# Tuning a minibinder against an Arcobacteraceae cupin

The target was a cupin from Arcobacteraceae, possibly one domain of a larger protein: MKNIKYIESLTKKDINSLEVLKYNDILCTIDFKDILVKKPWGSEYLLFENKYCAVWVLNIKYMQNTSMHCHVKKDTSLVCLDGEVLCNTLNETNELDPLDGLYFSKKLFHQTQSVVEEGSYVLEIETPVNKFDLARMNDKYGRQGKEYEQKECYENVKKLTLTFPNNLIKQINKTQVEIKKIKTLEEIKKYERSSIISFLDNHKECGKIFRLIDIKNIEKESTVLIISRRK

The starting design was a 79-residue minibinder: MFELTTAINITREQYKEFRKEYNKQFYEEVDKRGGVPGTYVNIYYEKGELTVELHQYKPNKELEKVAEEIFDKLVEKLR

This is the structural model for those sequences.
């Protein structure tokens, strides 16, 4: 796979699968700031959150995978930060190298598997914010229909979550994730053209990922996420 | 969960091609049956073992047979 693919068409397999799964429409009120959530496949943590979106970093161990799941109300952007992952839907499999990304409309089932021995890092942007918006199929860990991980899986770890006003930069091996407020495209022209950009504020396409080369203009001051990689 | 496994020496590229073709054929069979709910496959290659896991909301013997037939056919092609 090279760069970004948009998967936006709901299929019969997705509809039929969602109809048999348990889903509770409950708003998450947990503050995940600086909390590492342990998973049977690895771990995840909240990198950034505002009122419009949540940005998560996943660490997926070799030949482990997230559940096959969907979000009834959230759209999802997914970017490989480091390593190599397979992202499966009920219809196709996409291989993602670092700086490859996918976008899923709500209700589309997806699963991410790491296929390298050192494990993989993945960034997810979810819009709107609700960590409990989750419908999971059964997996090898036995989590079908179970709610999101509870407090026994939480570990406090300093400086996981980025908050303004400081410079918001996270380095994951050769990949940099930066969150900054910009007024013009000139402020991000220094990044390679294949860098991934997402608007994280009150924006028509909030949380959706794009290549930098495909961004034409900025109408107003915007909070942007930038994913770039060193050679 | 219904598991199919075999010991085989293949390259990483052969593994990638196997899983691409397996997913294509298996999901075509799911589509023919109206999109059987809660059904998917995971495909692993680790330590010389090629594995297909069939995950099902409810066990379905017809799909298990389909999964096995695709597995046997595509593994034979690798040998």
């Amino acid at each position: 796979m090279k760069n970004i693919k948009y998967i936006e068409s709901l299929t019969k397999k997705d509809i039929n699968s969602l109809e048999v799964l348990k889903y509770n429409d409950i708003l998450c009120t947990i503050d995940f700031k600086d909390i590492l959530v342990k998973k049977p496949w690895g771990s995840e943590y909240l990198l950034f959150e505002n009122k419009y979106c949540a940005v998560w970093v996943l660490n997926i161990k070799y030949m482990q995978n997230t559940s096959m799941h969907c979000h009834v109300k959230k759209d999802t952007s997914l970017v490989c930060l480091d390593g190599e992952v397979l992202c499966n839907t009920l219809n196709e499999t996409n291989e993602l190298d670092p700086l490859d990304g996918l976008y899923f409309s709500k209700k589309l089932f997806h699963q991410t598997q790491s296929v390298v021995e050192e494990g993989s890092y993945v960034l997810e942007i979810e819009t709107p914010v609700n960590k409990f918006d989750l419908a999971r199929m059964n997996d090898k860990y036995g989590r079908q229909g179970k709610e999101y991980e509870q407090k026994e899986c939480y570990e406090n770890v300093k400086k996981l979550t980025l908050t303004f006003p400081n410079n918001l930069i996270k380095q994951i091996n050769k990949t940099q994730v930066e969150i900054k407020k910009i007024k013009t495209l000139e402020e991000i022209k220094k990044y390679e053209r294949s860098s991934i950009i997402s608007f994280l504020d009150n924006h028509k396409e909030c949380g959706k990922i794009f290549r930098l080369i495909d961004i034409k203009n900025i109408e107003k001051e915007s909070t942007v996420l930038i994913i770039s990689r060193r050679k | 969960m219904f598991e199919l496994t075999t010991a085989i020496n293949i390259t990483r590229e052969q593994y990638k091609e196997f899983r691409k073709e397996y997913n294509k054929q298996f999901y075509e069979e799911v589509d023919k049956r109206g999109g059987v709910p809660g059904t998917y496959v995971n495909i692993y290659y680790e330590k010389g073992e090629l594995t297909v896991e069939l995950h099902q909301y409810k066990p379905n013997k017809e799909l298990e047979k389909v999964a096995e037939e695709i597995f046997d056919k595509l593994v034979e092609k690798l040998r």

The site spanned a target helix carrying Lys13, Asn16 and Val20, a stretch of strands and loops where Leu86 lay near the acidic Glu84 and Glu95, and loops bearing Met63, Met68 and Met137. The binder met it with its first helix, the loop after that helix, and its second and third strands.

All structures and binding outcomes here were predictions drawn from modeled interfaces, and none was measured. Each mutant was made from, and compared with, the best design so far, called the incumbent.

## 1. Glutamate 46 to aspartate

Glu46, on the binder's second strand, rested against target Tyr62. Shortening it left predicted binding essentially unchanged, and the starting design stayed. Asp46 hydrogen-bonded to Tyr62 and touched target Met63, but binder Lys16 lost its salt bridge to target Glu84, so gains and losses may have canceled.

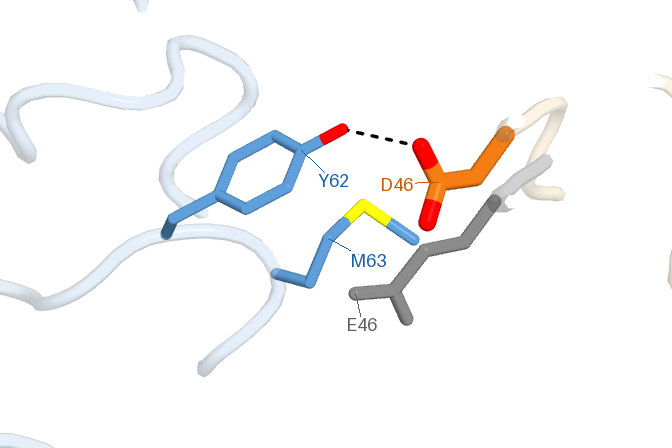
Glutamate 46 to aspartate beside target Tyr62 and Met63, with the old side chain gray, the new one orange and target residues blue. Throughout, dashed lines are the polar contacts of just the one model drawn; the text follows the consensus of the predictions, so the two can differ.

## 2. Asparagine 23 to valine and glutamate 28 to alanine

Both positions lay on the binder's first helix, where Asn23 hydrogen-bonded to target Thr93 and Glu28 had no lasting contact. The double mutant came out ahead in the prediction and became the incumbent.

Val23 sat against target Glu92, while binder Tyr27 and Tyr40 gained contacts with target Asn91 and Leu90, respectively. Valine may have fitted this surface better, or alanine may have steadied the helix, but neither mutation was tested alone.

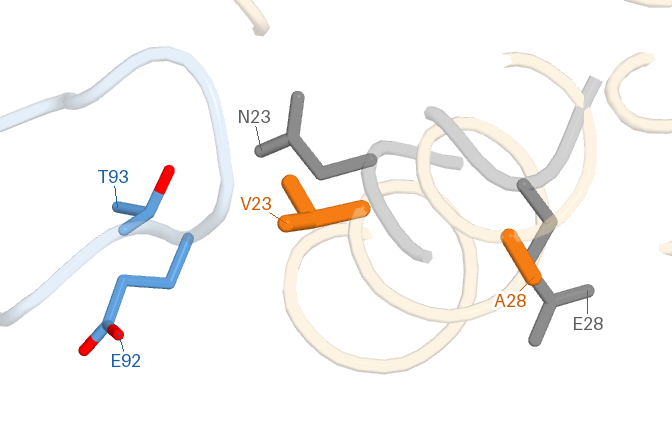
Asparagine 23 to valine and glutamate 28 to alanine, with target Glu92 and Thr93.

## 3. Proline 37 to serine

Pro37, in the loop after the binder's first helix, nestled against target Asn16 and Val20. With serine, predicted binding was weaker. Ser37 hydrogen-bonded to the backbone of Asn16 but no longer reached Val20, and binder Gly34 and Gly35 lost their backbone bonds to Asn16. Proline's rigid, nonpolar ring probably both shaped the loop and covered the valine.

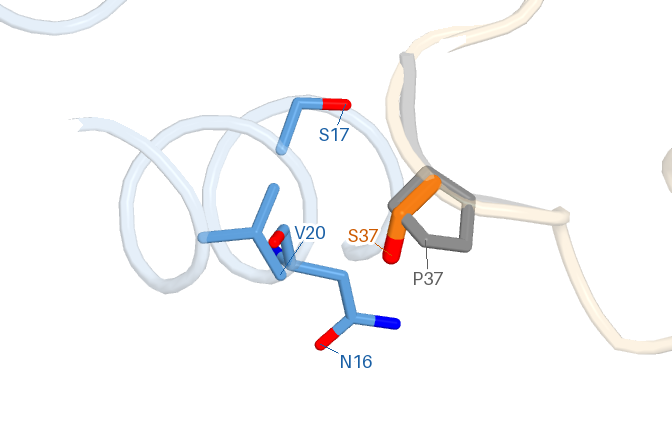
Proline 37 to serine near target Asn16, Ser17 and Val20.

## 4. Tyrosine 57 to arginine

Binder Tyr57, in a loop beyond the third strand, leaned on target Val20. The arginine mutant ranked lower. Arg57 still touched Val20, but binder Val30, Gly34 and Gly35 lost their contacts with the target helix. A long, positive side chain may have been a poor neighbor for that helix, which carried lysines of its own.

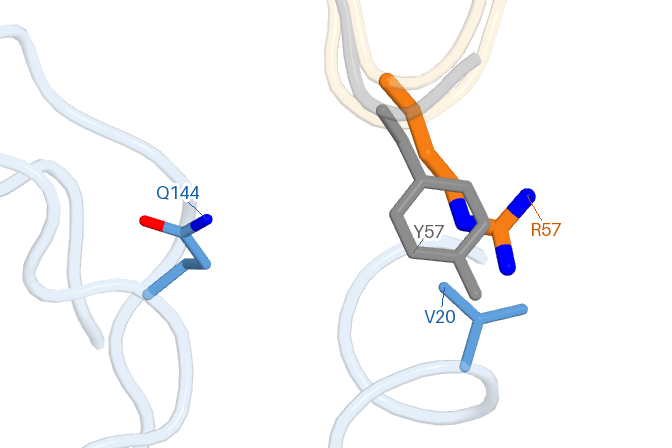
Tyrosine 57 to arginine with target Val20 and Gln144.

## 5. Tyrosine 44 to phenylalanine

On the binder's second strand, Tyr44 touched target Met63 and hydrogen-bonded to Asn65. Removing its hydroxyl made little difference to the prediction, and the incumbent stayed. Phe44 lay against target Met63 and Gln113, suggesting that the ring could serve without the hydrogen bond.

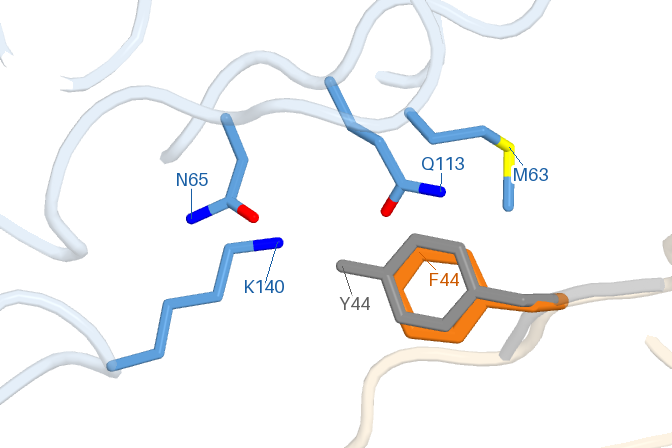
Tyrosine 44 to phenylalanine among target Met63, Asn65, Gln113 and Lys140.

## 6. Tyrosine 15 to valine and threonine 39 to glutamate

Tyr15, on the binder's first helix, only grazed target Leu86, and Thr39, on its second strand, only grazed target Leu90. The pair came out level with the incumbent and was not kept. Val15 had no lasting contact and Glu39 remained marginal, so neither position appeared to contribute much in this pose.

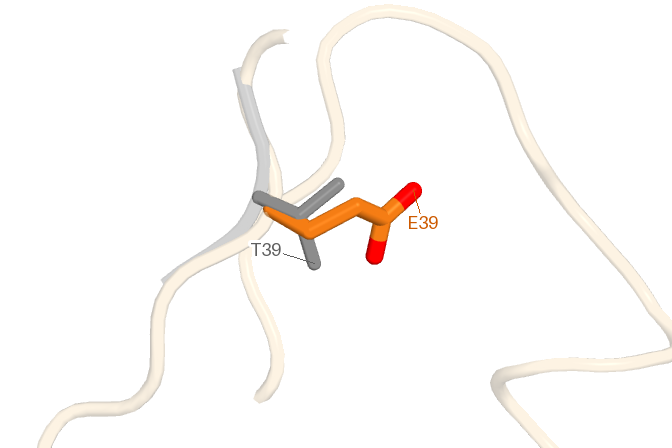
Threonine 39 to glutamate, with no target residue near enough to draw.

## 7. Glutamate 46 to arginine

In the incumbent, binder Glu46 lay against target Met63. Reversing its charge was predicted to impair binding. Arg46 touched target Tyr62 as well as Met63, but binder Val30, Gly34 and Gly35 lost their hold on the target helix. Since aspartate had been tolerated, added length or positive charge may have been responsible, though the local contacts did not show how.

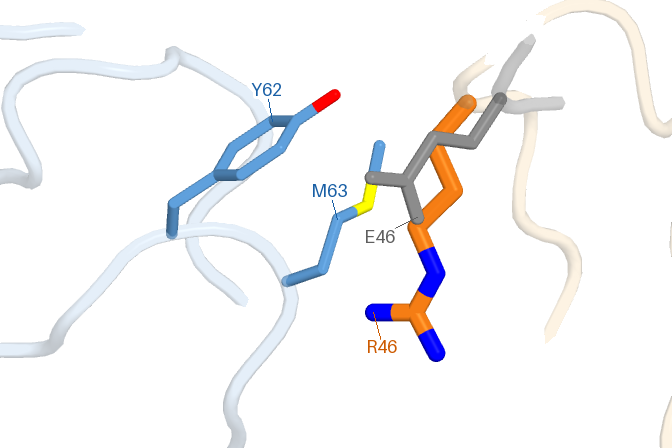
Glutamate 46 to arginine beside target Tyr62 and Met63.

## 8. Lysine 16 to arginine

From the binder's first helix, Lys16 formed salt bridges with target Glu84 and Glu95. Predicted binding held steady with arginine, and lysine stayed. Arg16 still paired with Glu84 and touched Glu95, which apparently sufficed. Binder Val30, Gly34 and Gly35 lost their contacts here too, so that loss alone could not explain the earlier setbacks.

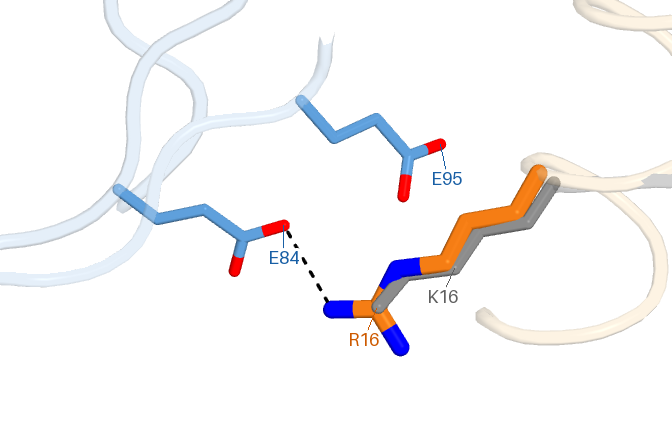
Lysine 16 to arginine with target Glu84 and Glu95.

## 9. Valine 30 to glycine

Val30, late in the binder's first helix, pressed against target Lys13. The glycine mutant came out behind in the prediction. Gly30 made no lasting contact, and the neighboring loop lost its backbone bonds to target Asn16. Glycine offers no side chain to meet the lysine's hydrocarbon stem, and its flexibility may also have loosened the helix.

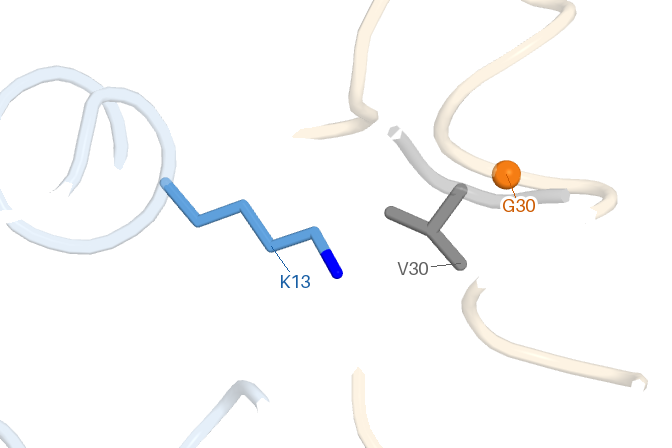
Valine 30 to glycine next to target Lys13.

## 10. Arginine 19 to glutamate

Arg19, on the binder's first helix, lay across target Leu86 and formed a salt bridge with Glu95. With glutamate, predicted binding was far weaker. The mutant could not be placed reliably on the target, leaving no new contacts to read. The likely cause was repulsion from a negative charge brought close to target Glu95 and Glu84.

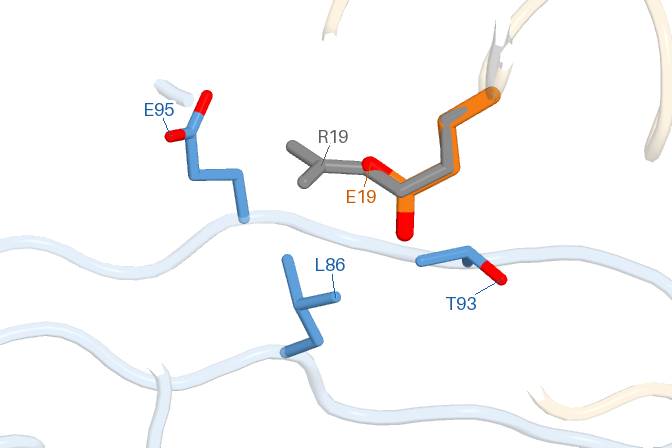
Arginine 19 to glutamate, overlaid on the earlier design's pose, with target Leu86, Thr93 and Glu95.

## 11. Tyrosine 57 to aspartate

This mutation replaced the binder's Tyr57, which rested on target Val20, with a short acid. Predicted binding was much stronger, and the mutant became the incumbent.

Asp57 gave up Val20 and hydrogen-bonded to target Gln144. Elsewhere, binder Tyr15 gained contacts with target Met63 and Gln113, and binder Lys16 reached target Leu86, suggesting that the binder had settled differently. Given the result with arginine, a small, negative hydrogen-bond acceptor seemed to suit this spot better than a bulky side chain.

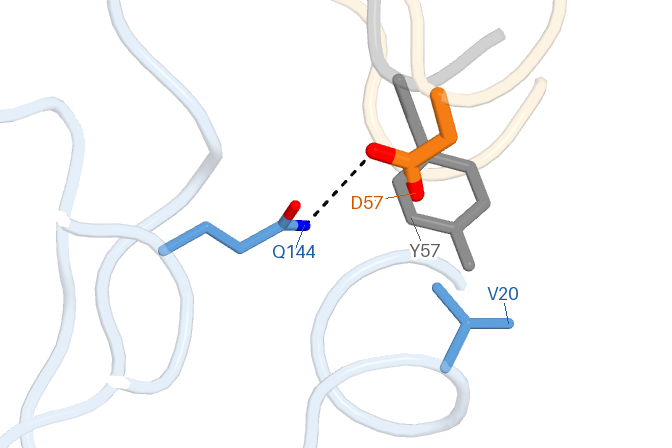
Tyrosine 57 to aspartate with target Val20 and Gln144.

## 12. Lysine 77 to glutamate

Lys77, on the binder's second helix, had no lasting contact with the target. The charge reversal left the prediction about where it was and was not kept. Glu77 found no partner either, probably because the position lay outside the interface.

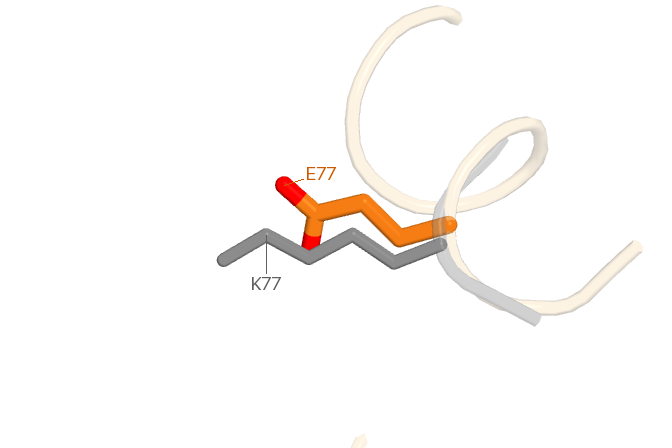
Lysine 77 to glutamate, with no target residue near enough to draw.

## 13. Arginine 19 to histidine

In this incumbent, binder Arg19 no longer paired with target Glu95. It touched target Leu86, Thr93 and Gln113, and hydrogen-bonded to Asn88 and Gln113. Histidine was predicted to improve binding and was carried forward.

His19 fitted against target Leu86, Asn88 and Thr93 and kept the bond to Asn88, while binder Lys20 gained contact with target Glu95. The position evidently did not require arginine's charge, and a compact, mostly neutral ring may have matched this partly polar surface better.

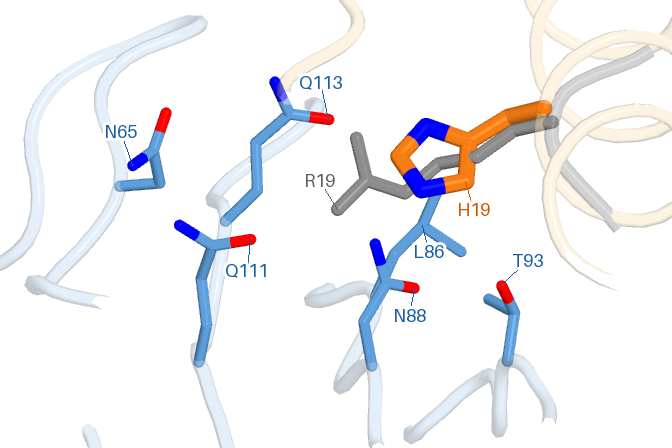
Arginine 19 to histidine among target Asn65, Leu86, Asn88, Thr93, Gln111 and Gln113.

## 14. Arginine 12 to lysine

Arg12, early in the binder's first helix, only brushed target Glu84, Val115 and Val116. The lysine mutant ranked alongside the incumbent and was set aside. Lys12 did form a salt bridge with Glu84, but such a pair may add little at an interface's edge, where water competes for both charges.

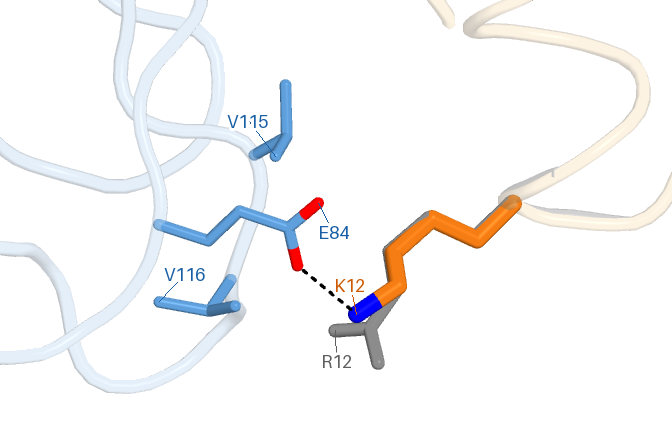
Arginine 12 to lysine near target Glu84, Val115 and Val116.

## 15. Asparagine 42 to glycine

Asn42, on the binder's second strand, hydrogen-bonded to target Gln111. Removing the side chain left predicted binding roughly unchanged, and the incumbent stayed. Gly42 had no lasting contact, while binder Tyr44 switched from target Met63 to Asn65. Either the lost bond was worth little or the switch made up for it.

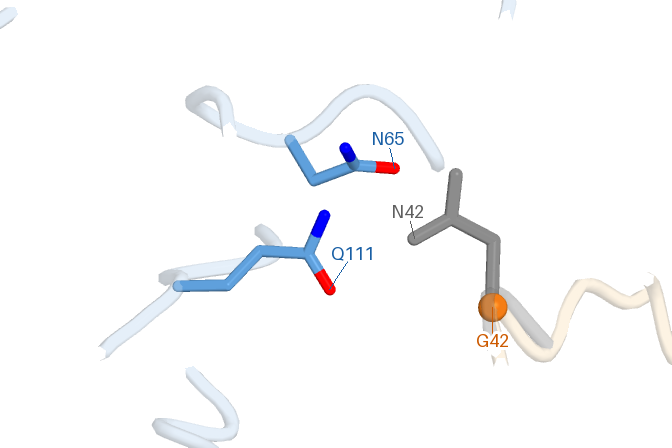
Asparagine 42 to glycine with target Asn65 and Gln111.

## 16. Lysine 16 to asparagine and valine 36 to arginine

Binder Lys16 touched target Leu86 and formed salt bridges with Glu84 and Glu95, while Val36, in the binder's loop, skimmed target Ser17. Together the mutations had no clear effect on predicted binding and were not kept.

Asn16 hydrogen-bonded to both glutamates and still touched Leu86, and Arg36 stayed peripheral. Neutral hydrogen bonds may have stood in for the salt bridges, though the paired mutation left that uncertain.

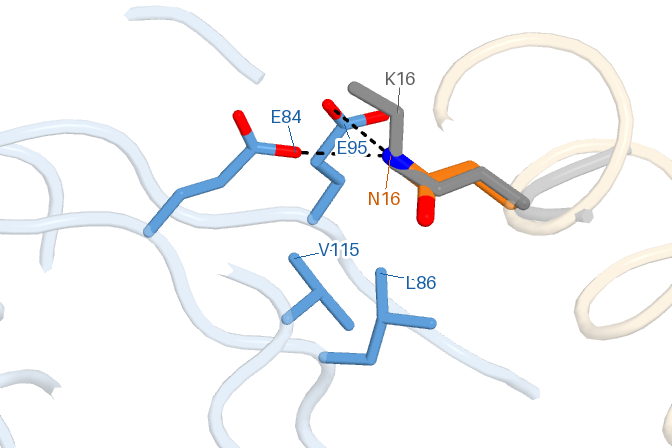
Lysine 16 to asparagine with target Glu84, Leu86, Glu95 and Val115.

## 17. Glycine 38 to methionine

Gly38, in the binder's loop, hydrogen-bonded through its backbone to target Ser17. Methionine came out about even in the prediction, and glycine stayed. Met38 kept that bond and spread over target Ser17, Val20, Leu21 and Met137, but binder Pro37 lost touch with Val20. The new contacts may have partly displaced existing ones.

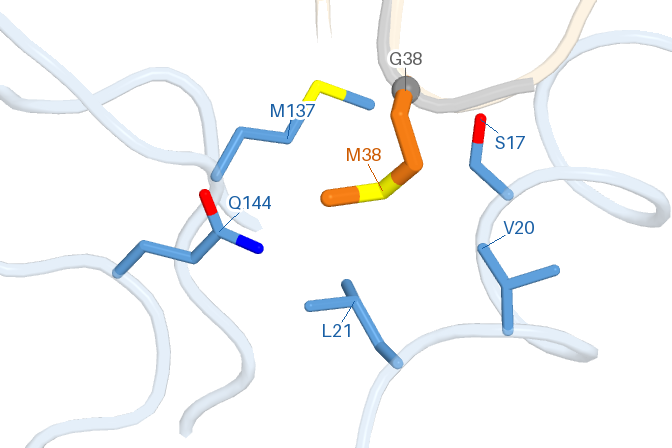
Glycine 38 to methionine among target Ser17, Val20, Leu21, Met137 and Gln144.

## The final design

The best design overall was mutant 13: MFELTTAINITREQYKEFHKEYVKQFYAEVDKRGGVPGTYVNIYYEKGELTVELHQDKPNKELEKVAEEIFDKLVEKLR

It carried arginine 19 to histidine, asparagine 23 to valine, glutamate 28 to alanine and tyrosine 57 to aspartate. Its predicted binding was far stronger than the starting design's, and its interface was modeled with confidence.

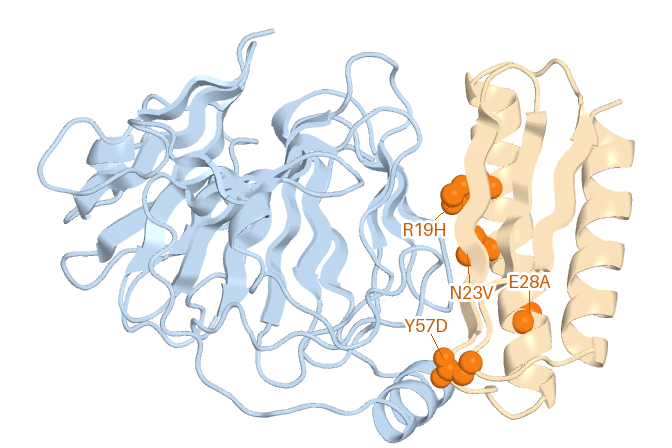
The final complex, with the target pale blue, the binder pale orange and side chains that differ from the start as orange spheres.

## What this target wants from a binder

Along the binder's first helix, the predictions favored histidine at 19, against target Leu86, Asn88 and Thr93, flanked by hydrogen-bond donors facing the target's glutamates. Lysines at binder positions 16 and 20 filled that role, although 16 also accepted arginine and, in a double mutant, asparagine. Binder Val23 and Ala28 were favored as a pair.

The largest predicted gain came from a short acid at binder position 57, although its bond to target Gln144 was not among the final design's steady contacts. Against the target helix, the predictions favored keeping the binder's nonpolar Val30 and Pro37. Rings at binder positions 15, 40 and 44 met the target's methionines, with the hydroxyl at 44 dispensable and position 40 untested.

Above all, the predictions disfavored glutamate at binder position 19, near the target's acidic patch. They also argued against arginine at 46 or 57, glycine at 30 and serine at 37. Extra contacts alone, as at 12 and 38, brought no predicted gain.